The target was an mRNA interferase from the Patescibacteria group.

Target sequence, possibly one domain of the protein: MKPGDIWIVHIPELGTHEQSGVRPAVIVASVTKTIVTIIPCTSNKAALRFPFTLSITPTEKNGLTSTSIALIFHIRAIDTSLLKKKAGELSKKDFASIKKEARKLIG

Starting nanobody, numbered sequentially along the chain: QVQLQESGGGLVQAGGSLRLSCAASGSDFSDAVMGWYRQAPGKQREFVAISAYLLIQYAGSVKGRFTISRDNAKNTVYLQMNSLEPEDTAVYYCNVFTMDGDYWGQGTQVTVSA

This is the structural model for those sequences.
């Protein structure tokens, strides 16, 4: 996996039940062989009222099946064992937008 | 089932303080966005404060007077309201946002008398 890839991850803590923790995530950086920084996504459009969120439209290359909201304020490091399947890759434009918002969060 | 229970509202004189609590049950909400909104009579519900993983944000009208905090072990979010003004009179609603849900409490009345 590489920065800008979209992977399906399983992070149970992010939802209220088991299947809700299975979701797309944007790969931001590889930290070590076993640790990766990700931004999880949700289809819950209520997320758009919060700062540090960006809407991502599905494309053939990114592998999303519906409009997804990147939750940039949820950026986190996870063990690569939680990466289940590569869904696709973001366009350069979409990944640049995500990085721009992430820089604002960090200051 | 996700359930939210607000408490701590009431009647207070201007300049006073109140502390609102909202206990959430039915899941671990450590990664939820928890927050407070309010609705005065005849007005739309407005944002007050949120607490998220890397973000605490306040409405401009309450900044410096209100403090949001949370106890993740108890799934509880708090709103400490100091230097209350009559304009703070409203029903205060707890909100818990998760990846798969957007949950609202029933509201607790805060009344600030001159």
């Amino acid at each position: 996996m590489k920065p800008g890839d979209i992977w399906i991850v399983h992070i149970p803590e992010l939802g209220t039940h088991e299947q809700s923790g299975v979701r797309p995530a944007v790969i931001v950086a590889s930290v070590t062989k076993t640790i990766v920084t990700i931004i999880p996504c949700t289809s819950n459009k209520a997320a758009l009222r919060f700062p540090f969120t960006l809407s991502i439209t599905p494309t053939e290359k990114n592998g999303l099946t519906s409009t997804s909201i990147a939750l940039i304020f949820h950026i986190r490091a996870i063990d690569t064992s939680l990466l289940k399947k590569k869904a696709g890759e973001l366009s350069k434009k979409d990944f640049a937008s995500i990085k721009k918002e992430a820089r604002k969060l960090i200051g | 089932q996700v359930q939210l229970q607000e408490s701590g509202g009431g009647l207070v004189q201007a300049g006073g303080s109140l502390r609102l609590s909202c206990a959430a049950s039915g899941s671990d909400f450590s990664d939820a966005v928890m927050g407070w909104y309010r609705q005065a009579p005849g007005k739309q519900r407005e944002f007050v404060a949120i607490s998220a993983y890397l973000l605490i944000q306040y409405a401009g009208s309450v900044k410096g007077r209100f403090t949001i905090s949370r106890d993740n072990a108890k799934n509880t979010v708090y709103l400490q309201m100091n230097s209350l003004e009559p304009e703070d009179t409203a029903v205060y609603y707890c909100n818990v946002f998760t990846m798969d849900g957007d949950y609202w409490g029933q509201g607790t009345q805060v009344t600030v008398s001159a």

All structures here were computed, and every statement about binding is a prediction from a modelled interface, not a measurement.

## Variant 1: A52L

In the binder's CDR2, A52 rested against target F73. Replacing it with leucine was predicted to boost binding. L52 kept that contact and also reached target H74, suggesting that the longer hydrophobic side chain covered these rings more fully. Although binder D31 lost its salt bridge to target R76, this variant became the incumbent, the design to beat.

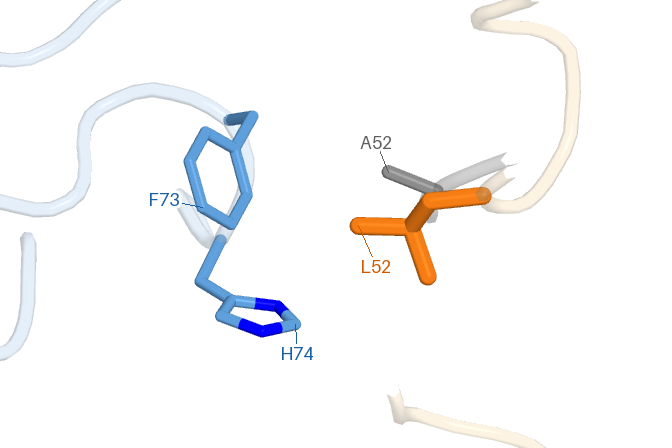
A52L beside target F73 and H74, with the old side chain in gray, the new one in orange and target residues in blue. The close-ups each come from a single predicted structure, whose polar contacts are dashed; the description keeps to bonds found in a majority of the models.

## Variant 2: D31G and F97R

D31 in CDR1 touched target L14, while F97 in CDR3 lay against target N44, A46, A47 and F50. Mutating both had a strongly negative predicted effect, and no reliable pose emerged. Arginine probably suited this largely nonpolar patch poorly, especially near target R49, but the glycine may also have contributed.

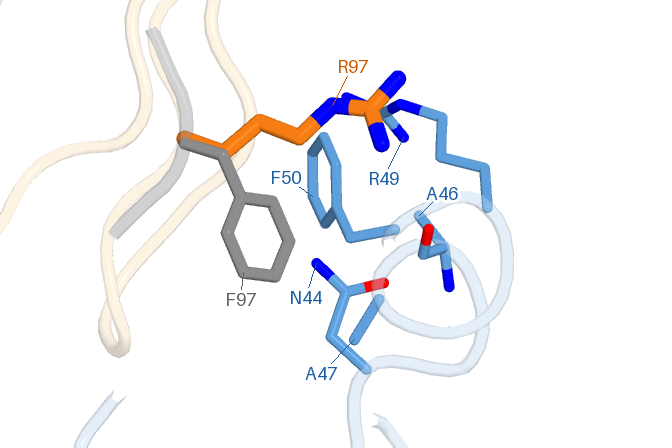
F97R, with the variant laid onto the incumbent's pose, near target N44, A46, A47, R49 and F50.

## Variant 3: Y53W

Y53 in CDR2 packed against target H74 and hydrogen-bonded to target R76. Tryptophan here was predicted to diminish binding sharply. W53 leaned on R76 but preserved neither original interaction, and binder M99 lost a backbone hydrogen bond to target L14. The larger ring, lacking a hydroxyl, apparently fitted this polar spot less well.

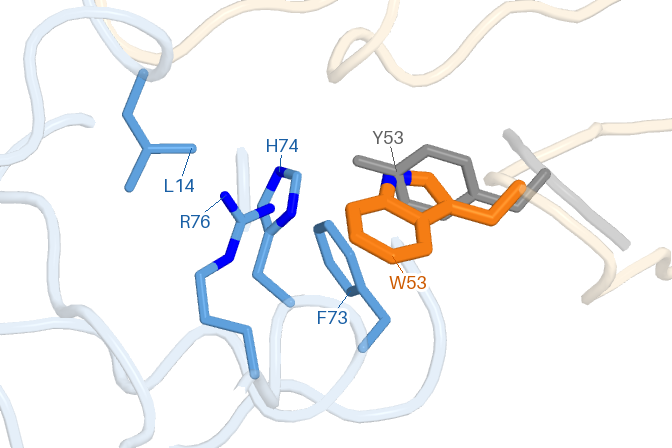
Y53W among target L14, F73, H74 and R76.

## Variant 4: D100Q

D100 in CDR3 nestled against target G15, T16 and S20, hydrogen-bonding to the last two. With glutamine in its place, the predicted effect was negative. The pose shifted, Q100 touched only target E13, and binder S27 came away from target T16. The short carboxylate had probably secured a polar network that the longer, neutral amide could not reproduce.

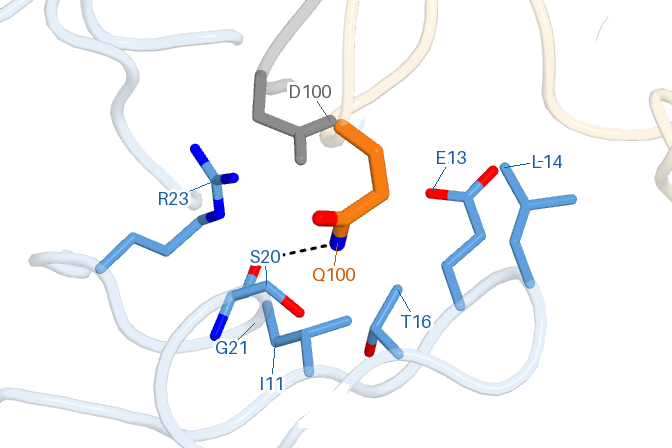
D100Q with target E13, T16, S20 and neighboring residues.

## Variant 5: L52Q, G101H and Y103S

Binder L52 covered target F73 and H74. In CDR3, G101 grazed target T16 and N44, and Y103 both packed against and hydrogen-bonded to T16. Together, the three mutations were predicted to diminish binding greatly. Q52 retained only F73, S103 had no lasting contact, and H101 formed a hydrogen bond to target E13. That bond seemingly could not offset the lost packing, though no single mutation could be blamed.

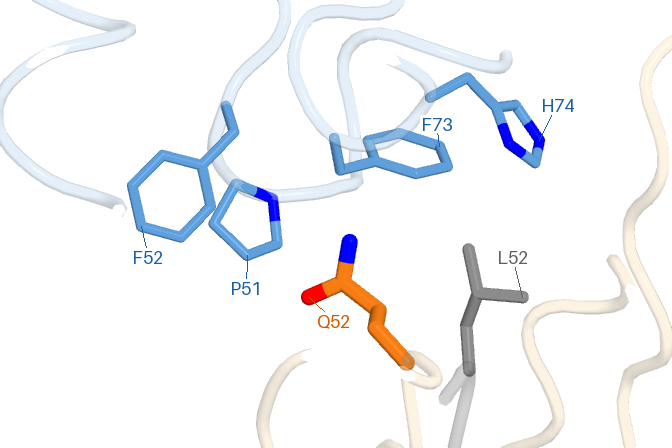
L52Q beside target P51, F52, F73 and H74.

## Variant 6: D31K

This mutation reversed the charge of binder D31, which touched target L14. Predicted binding was essentially unchanged, and the incumbent stayed. K31 kept L14 and reached target E13 without forming a salt bridge. The charge at this position therefore seemed to matter little in this pose.

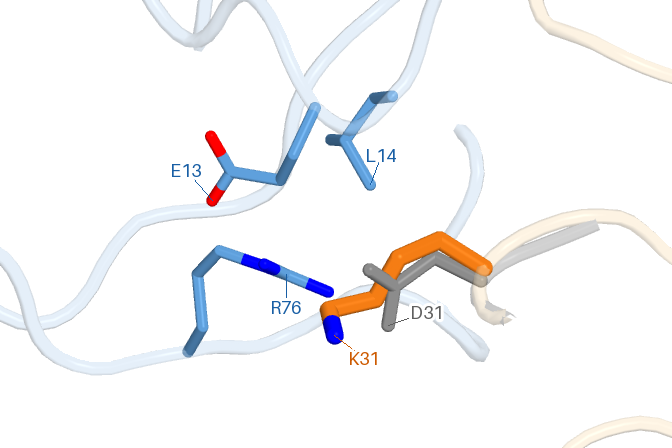
D31K near target E13, L14 and R76.

## Variant 7: M99E

The side chain of M99 in CDR3 sat among target L14, R23, P40 and L71, while its backbone hydrogen-bonded to target L14 and T42. Glutamate had a severely negative predicted effect, leaving the complex without a dependable pose. Despite the nearby arginine, the pocket was largely hydrophobic, and stripping water from a carboxylate to bury it there was probably too costly.

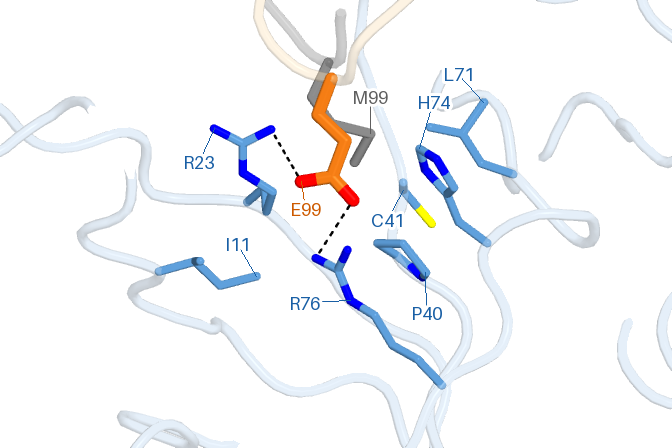
M99E amid target I11, R23, P40, L71, H74 and R76.

## Variant 8: V33I and Y103A

V33 in CDR1 contacted target F50 and F73, and binder Y103 engaged target T16. Changing both was predicted to diminish binding markedly. I33 touched the same phenylalanines, but A103 made no stable contact. Binder S27 also left T16, and binder D100 approached the like-charged target E13. Disruption around T16 was a plausible cause, although crowding by isoleucine could not be excluded.

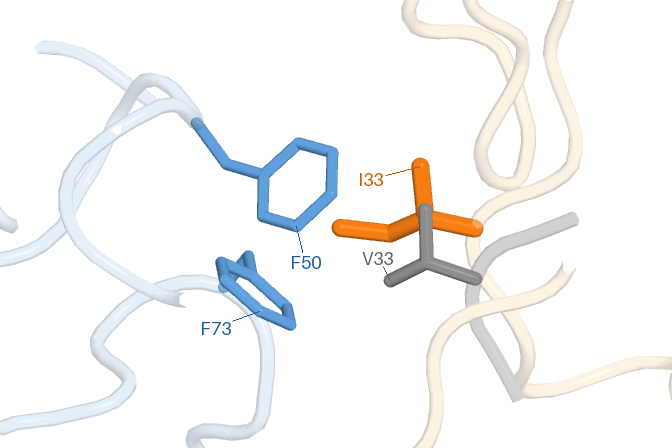
V33I against target F50 and F73.

## Variant 9: S27L

S27 in CDR1 touched target T16 and hydrogen-bonded to its backbone. The predicted effect of leucine was negative. L27 still rested on T16, but its side chain could not form that bond, and binder T98 lost its own hydrogen bond to T16. A small polar residue seemed to suit this stretch of backbone better than added hydrophobic bulk.

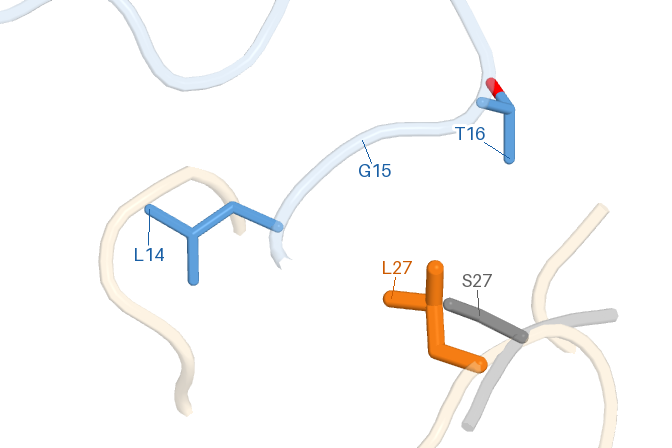
S27L beside target L14, G15 and T16.

## Variant 10: S27T, L52D and Y103L

Binder S27 and Y103 both hydrogen-bonded to target T16, while binder L52 lay on target F73 and H74. This triple mutation was predicted to diminish binding drastically, and no convincing pose was found. A charged aspartate against the aromatic patch was a likely liability, but its effect could not be separated from the changes around T16.

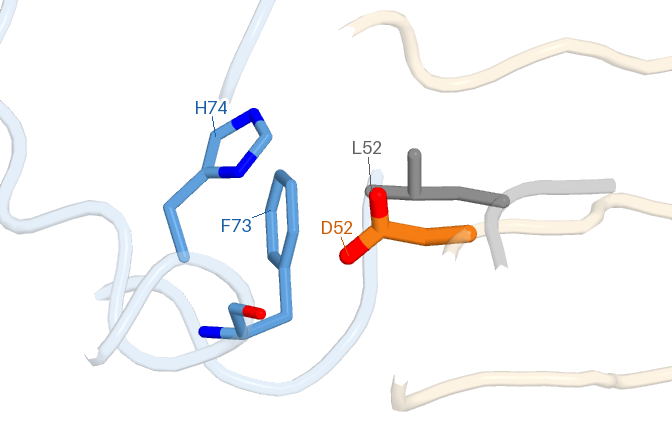
L52D next to target F73 and H74.

## Variant 11: Y53D and L55Q

In CDR2, Y53 engaged target H74 and R76, and L55 lay across target P51 and F52. The pair of mutations had a negative predicted effect. D53 found no consistent partner, even with R76 nearby, and Q55 kept only F52. Aspartate may have been too short and glutamine too polar to replace the lost contacts.

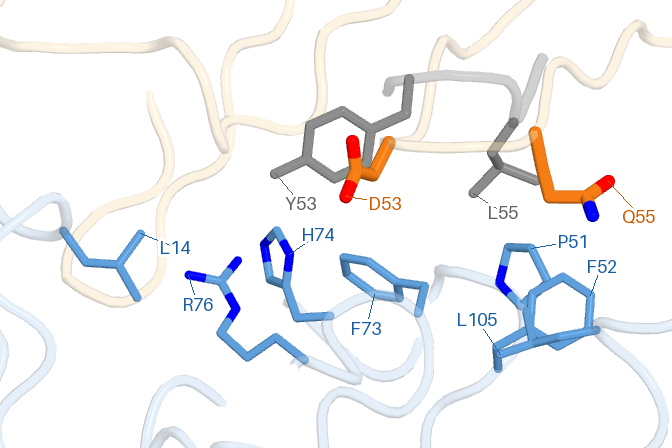
Y53D and L55Q with target P51, F52, H74, R76 and nearby residues.

## Variant 12: S27H, L52V and Y103S

This variant again altered binder S27 and Y103, both bonded to target T16, and binder L52, which spanned target F73 and H74. It was predicted to diminish binding. H27 touched T16 without the hydrogen bond, V52 no longer reached H74, and S103 lost steady contact. Each mutation gave something up, so the cost may have been shared.

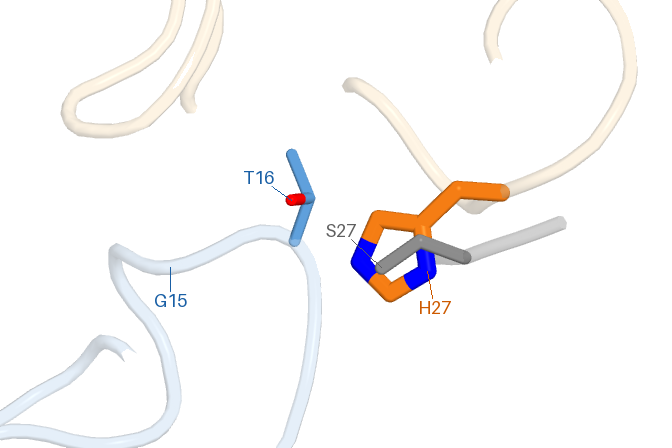
S27H near target G15 and T16.

## Variant 13: F29W

F29 in CDR1 only brushed target T16. Enlarging it to tryptophan had a roughly neutral predicted effect, and the mutation was not kept. W29 packed against T16, while binder S27 stopped doing so. One contact had apparently been traded for another.

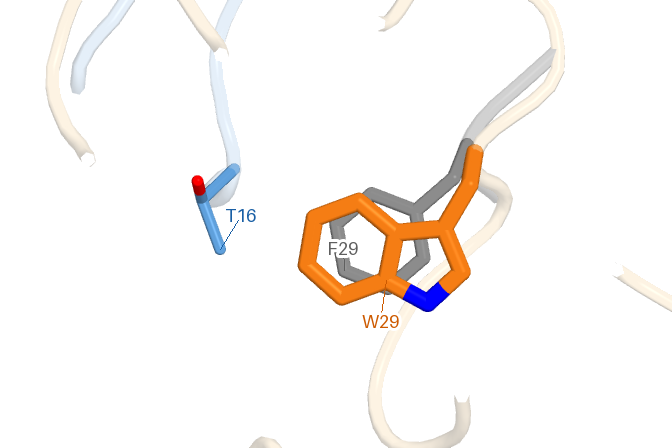
F29W beside target T16.

## Variant 14: F29Y and Y103R

Both mutated binder residues bordered target T16, F29 loosely and Y103 through packing and a hydrogen bond. The predicted effect was negative. Neither Y29 nor R103 held a steady contact, and binder S27 and T98 lost their hydrogen bonds to T16. Every variant that replaced Y103 had fared worse, hinting that it supported this region, but it was never mutated alone.

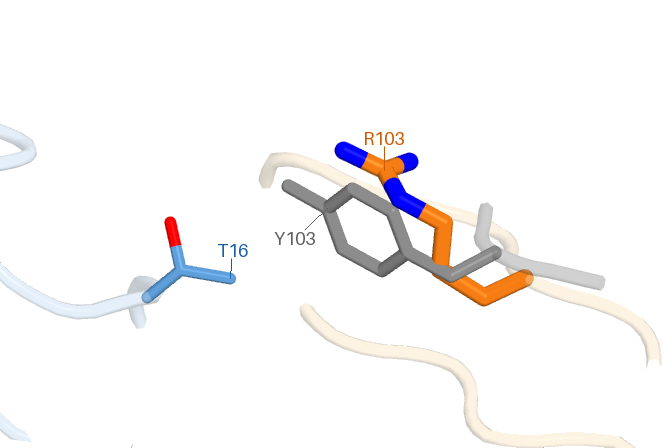
Y103R near target T16.

## Variant 15: L52I, F97Y and D102T

Binder L52 contacted target F73 and H74, binder F97 covered target N44, A46, A47 and F50, and D102 in CDR3 formed a salt bridge with target R49. The three mutations were predicted to diminish binding severely, and the model settled on no trustworthy pose. Threonine could not keep the salt bridge, and the new hydroxyl at 97 or altered branching at 52 may have disturbed close packing. Their separate roles remained unresolved.

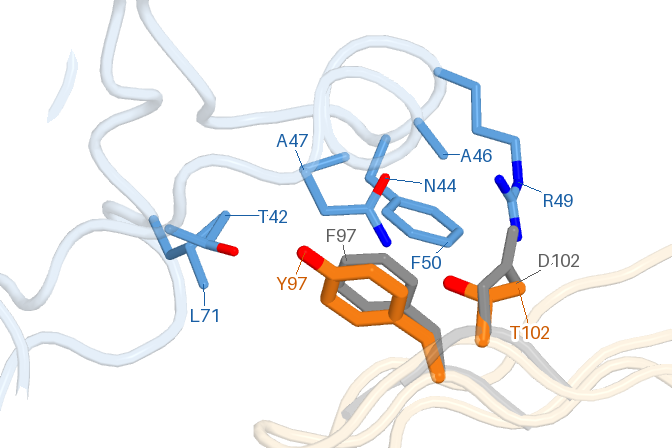
F97Y and D102T, with the variant laid onto the incumbent's pose, near target N44, A46, A47, R49 and F50.

## Variant 16: Y53R and T98Y

Binder Y53 touched target H74 and hydrogen-bonded to target R76, while T98 in CDR3 hydrogen-bonded to target T16. Mutating them together was predicted to boost binding, and this variant became the incumbent.

The pose shifted. R53 hydrogen-bonded to the backbone of target F73 and I75, despite lying near the positive R76. Y98 packed against target E13, L14 and H74 and took over the hydrogen bond to R76. Binder S27 moved from T16 to target L14 and G15. The mutations may have been complementary, with the new tyrosine assuming the old one's role, but neither was tested alone.

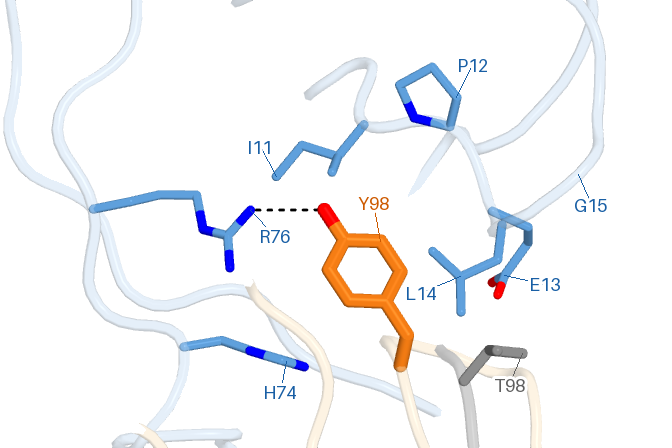
T98Y among target E13, L14, H74, R76 and their neighbors.

## Variant 17: L55F

In the new incumbent, binder L55 touched target F52. Phenylalanine left predicted binding about the same and was not adopted. F55 additionally reached target L105, but binder D100 and G101 lost backbone hydrogen bonds to target E13, perhaps cancelling the gain.

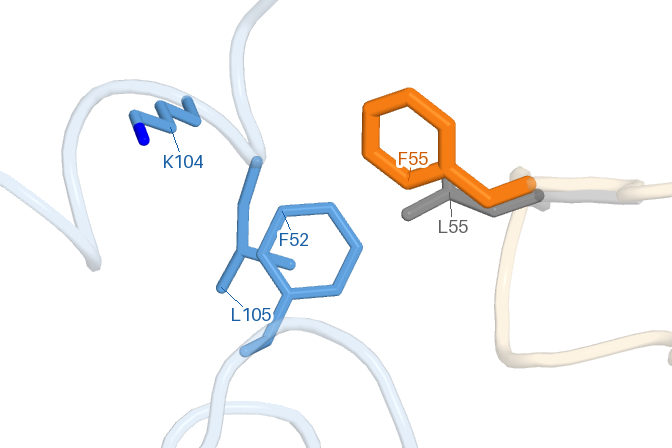
L55F beside target F52, K104 and L105.

## Variant 18: S27T, D28E and D31T

In CDR1, S27 touched target L14 and hydrogen-bonded to the backbone of target G15, D28 skimmed L14, and D31 had regained its salt bridge to target R76. The predicted effect of changing all three was strongly negative. T27 kept packing but lost the hydrogen bond, E28 remained marginal, and T31 merely grazed target H74. Losing these polar links, along with binder M99's backbone bond to H74, may have loosened the interface.

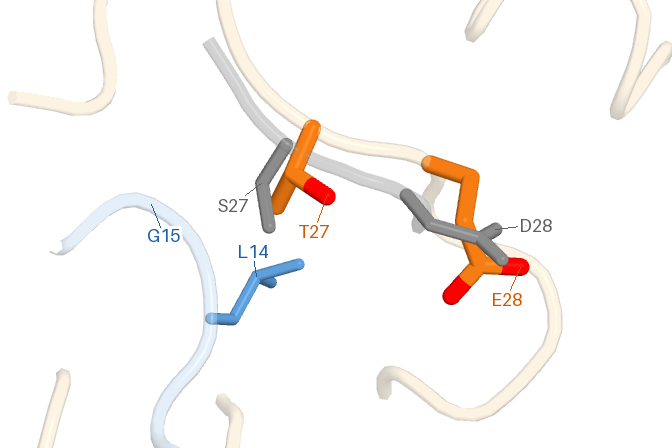
S27T and D28E near target L14 and G15.

## Variant 19: L55F, Q57F and M99W

On the CDR2 side, binder L55 touched target F52 and binder Q57 touched target P51. Binder M99 sat among target I11, R23, P40 and H74. Making all three aromatic was predicted to boost binding, and the variant replaced the incumbent.

F55 added target L105, and F57 spanned P51 and F52. W99 retained methionine's packing partners and its backbone bond to target T42, while also reaching target L14, L71 and R76. Fuller hydrophobic packing probably outweighed the loss of binder S27's contacts. Because L55F alone had been neutral, the gain likely required Q57F, M99W or both.

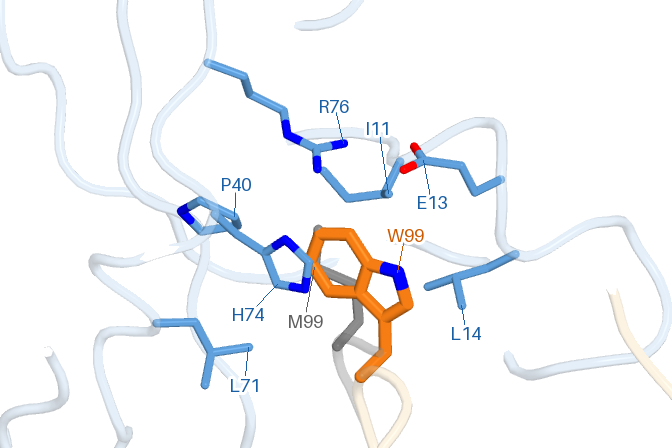
M99W among target I11, L14, P40, L71, H74 and R76.

## What the predictions favored

Variant 19 was the best design overall. It carried A52L, Y53R, L55F, Q57F, T98Y and M99W, and was predicted to bind far better than the starting nanobody, with a confidently modelled interface.

Final sequence: QVQLQESGGGLVQAGGSLRLSCAASGSDFSDAVMGWYRQAPGKQREFVAISLRLFIFYAGSVKGRFTISRDNAKNTVYLQMNSLEPEDTAVYYCNVFYWDGDYWGQGTQVTVSA

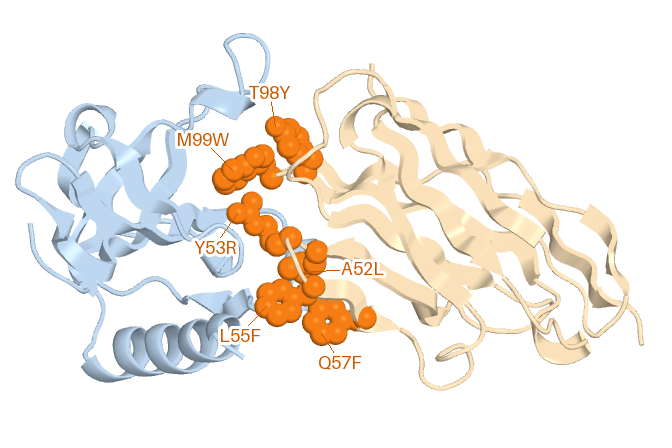
The final complex, with the target in pale blue, the binder in pale orange and side chains that differ from the start as orange spheres.

The predictions favored hydrophobic coverage of two target regions. The surface around F50, P51, F52 and F73 suited binder V33, L52, F55 and F57, with binder F97 extending the coverage to target A46 and A47. Of these, only leucine at 52 showed a predicted benefit on its own. The pocket bounded by target I11, L14, P40 and L71 suited a large nonpolar residue at binder position 99, with Y98 alongside on L14.

Polar groups were favored where they had specific partners. Binder Y37, N95 and D102 engaged target R49, binder R53 bonded to the backbone of target F73, and binder D100 ended up paired with target R23 and T42. Contacts with target T16 seemed important in the early pose but were absent from the final one.

The predictions disfavored glutamate at binder position 99, glutamine at 100, tryptophan at 53 and leucine at 27. Evidence from combined mutations also argued, less firmly, against polar residues at 52 and against replacing F97, D102 or Y103. Extra bulk was favored where it filled out nonpolar packing without sacrificing the polar contacts that held the pose.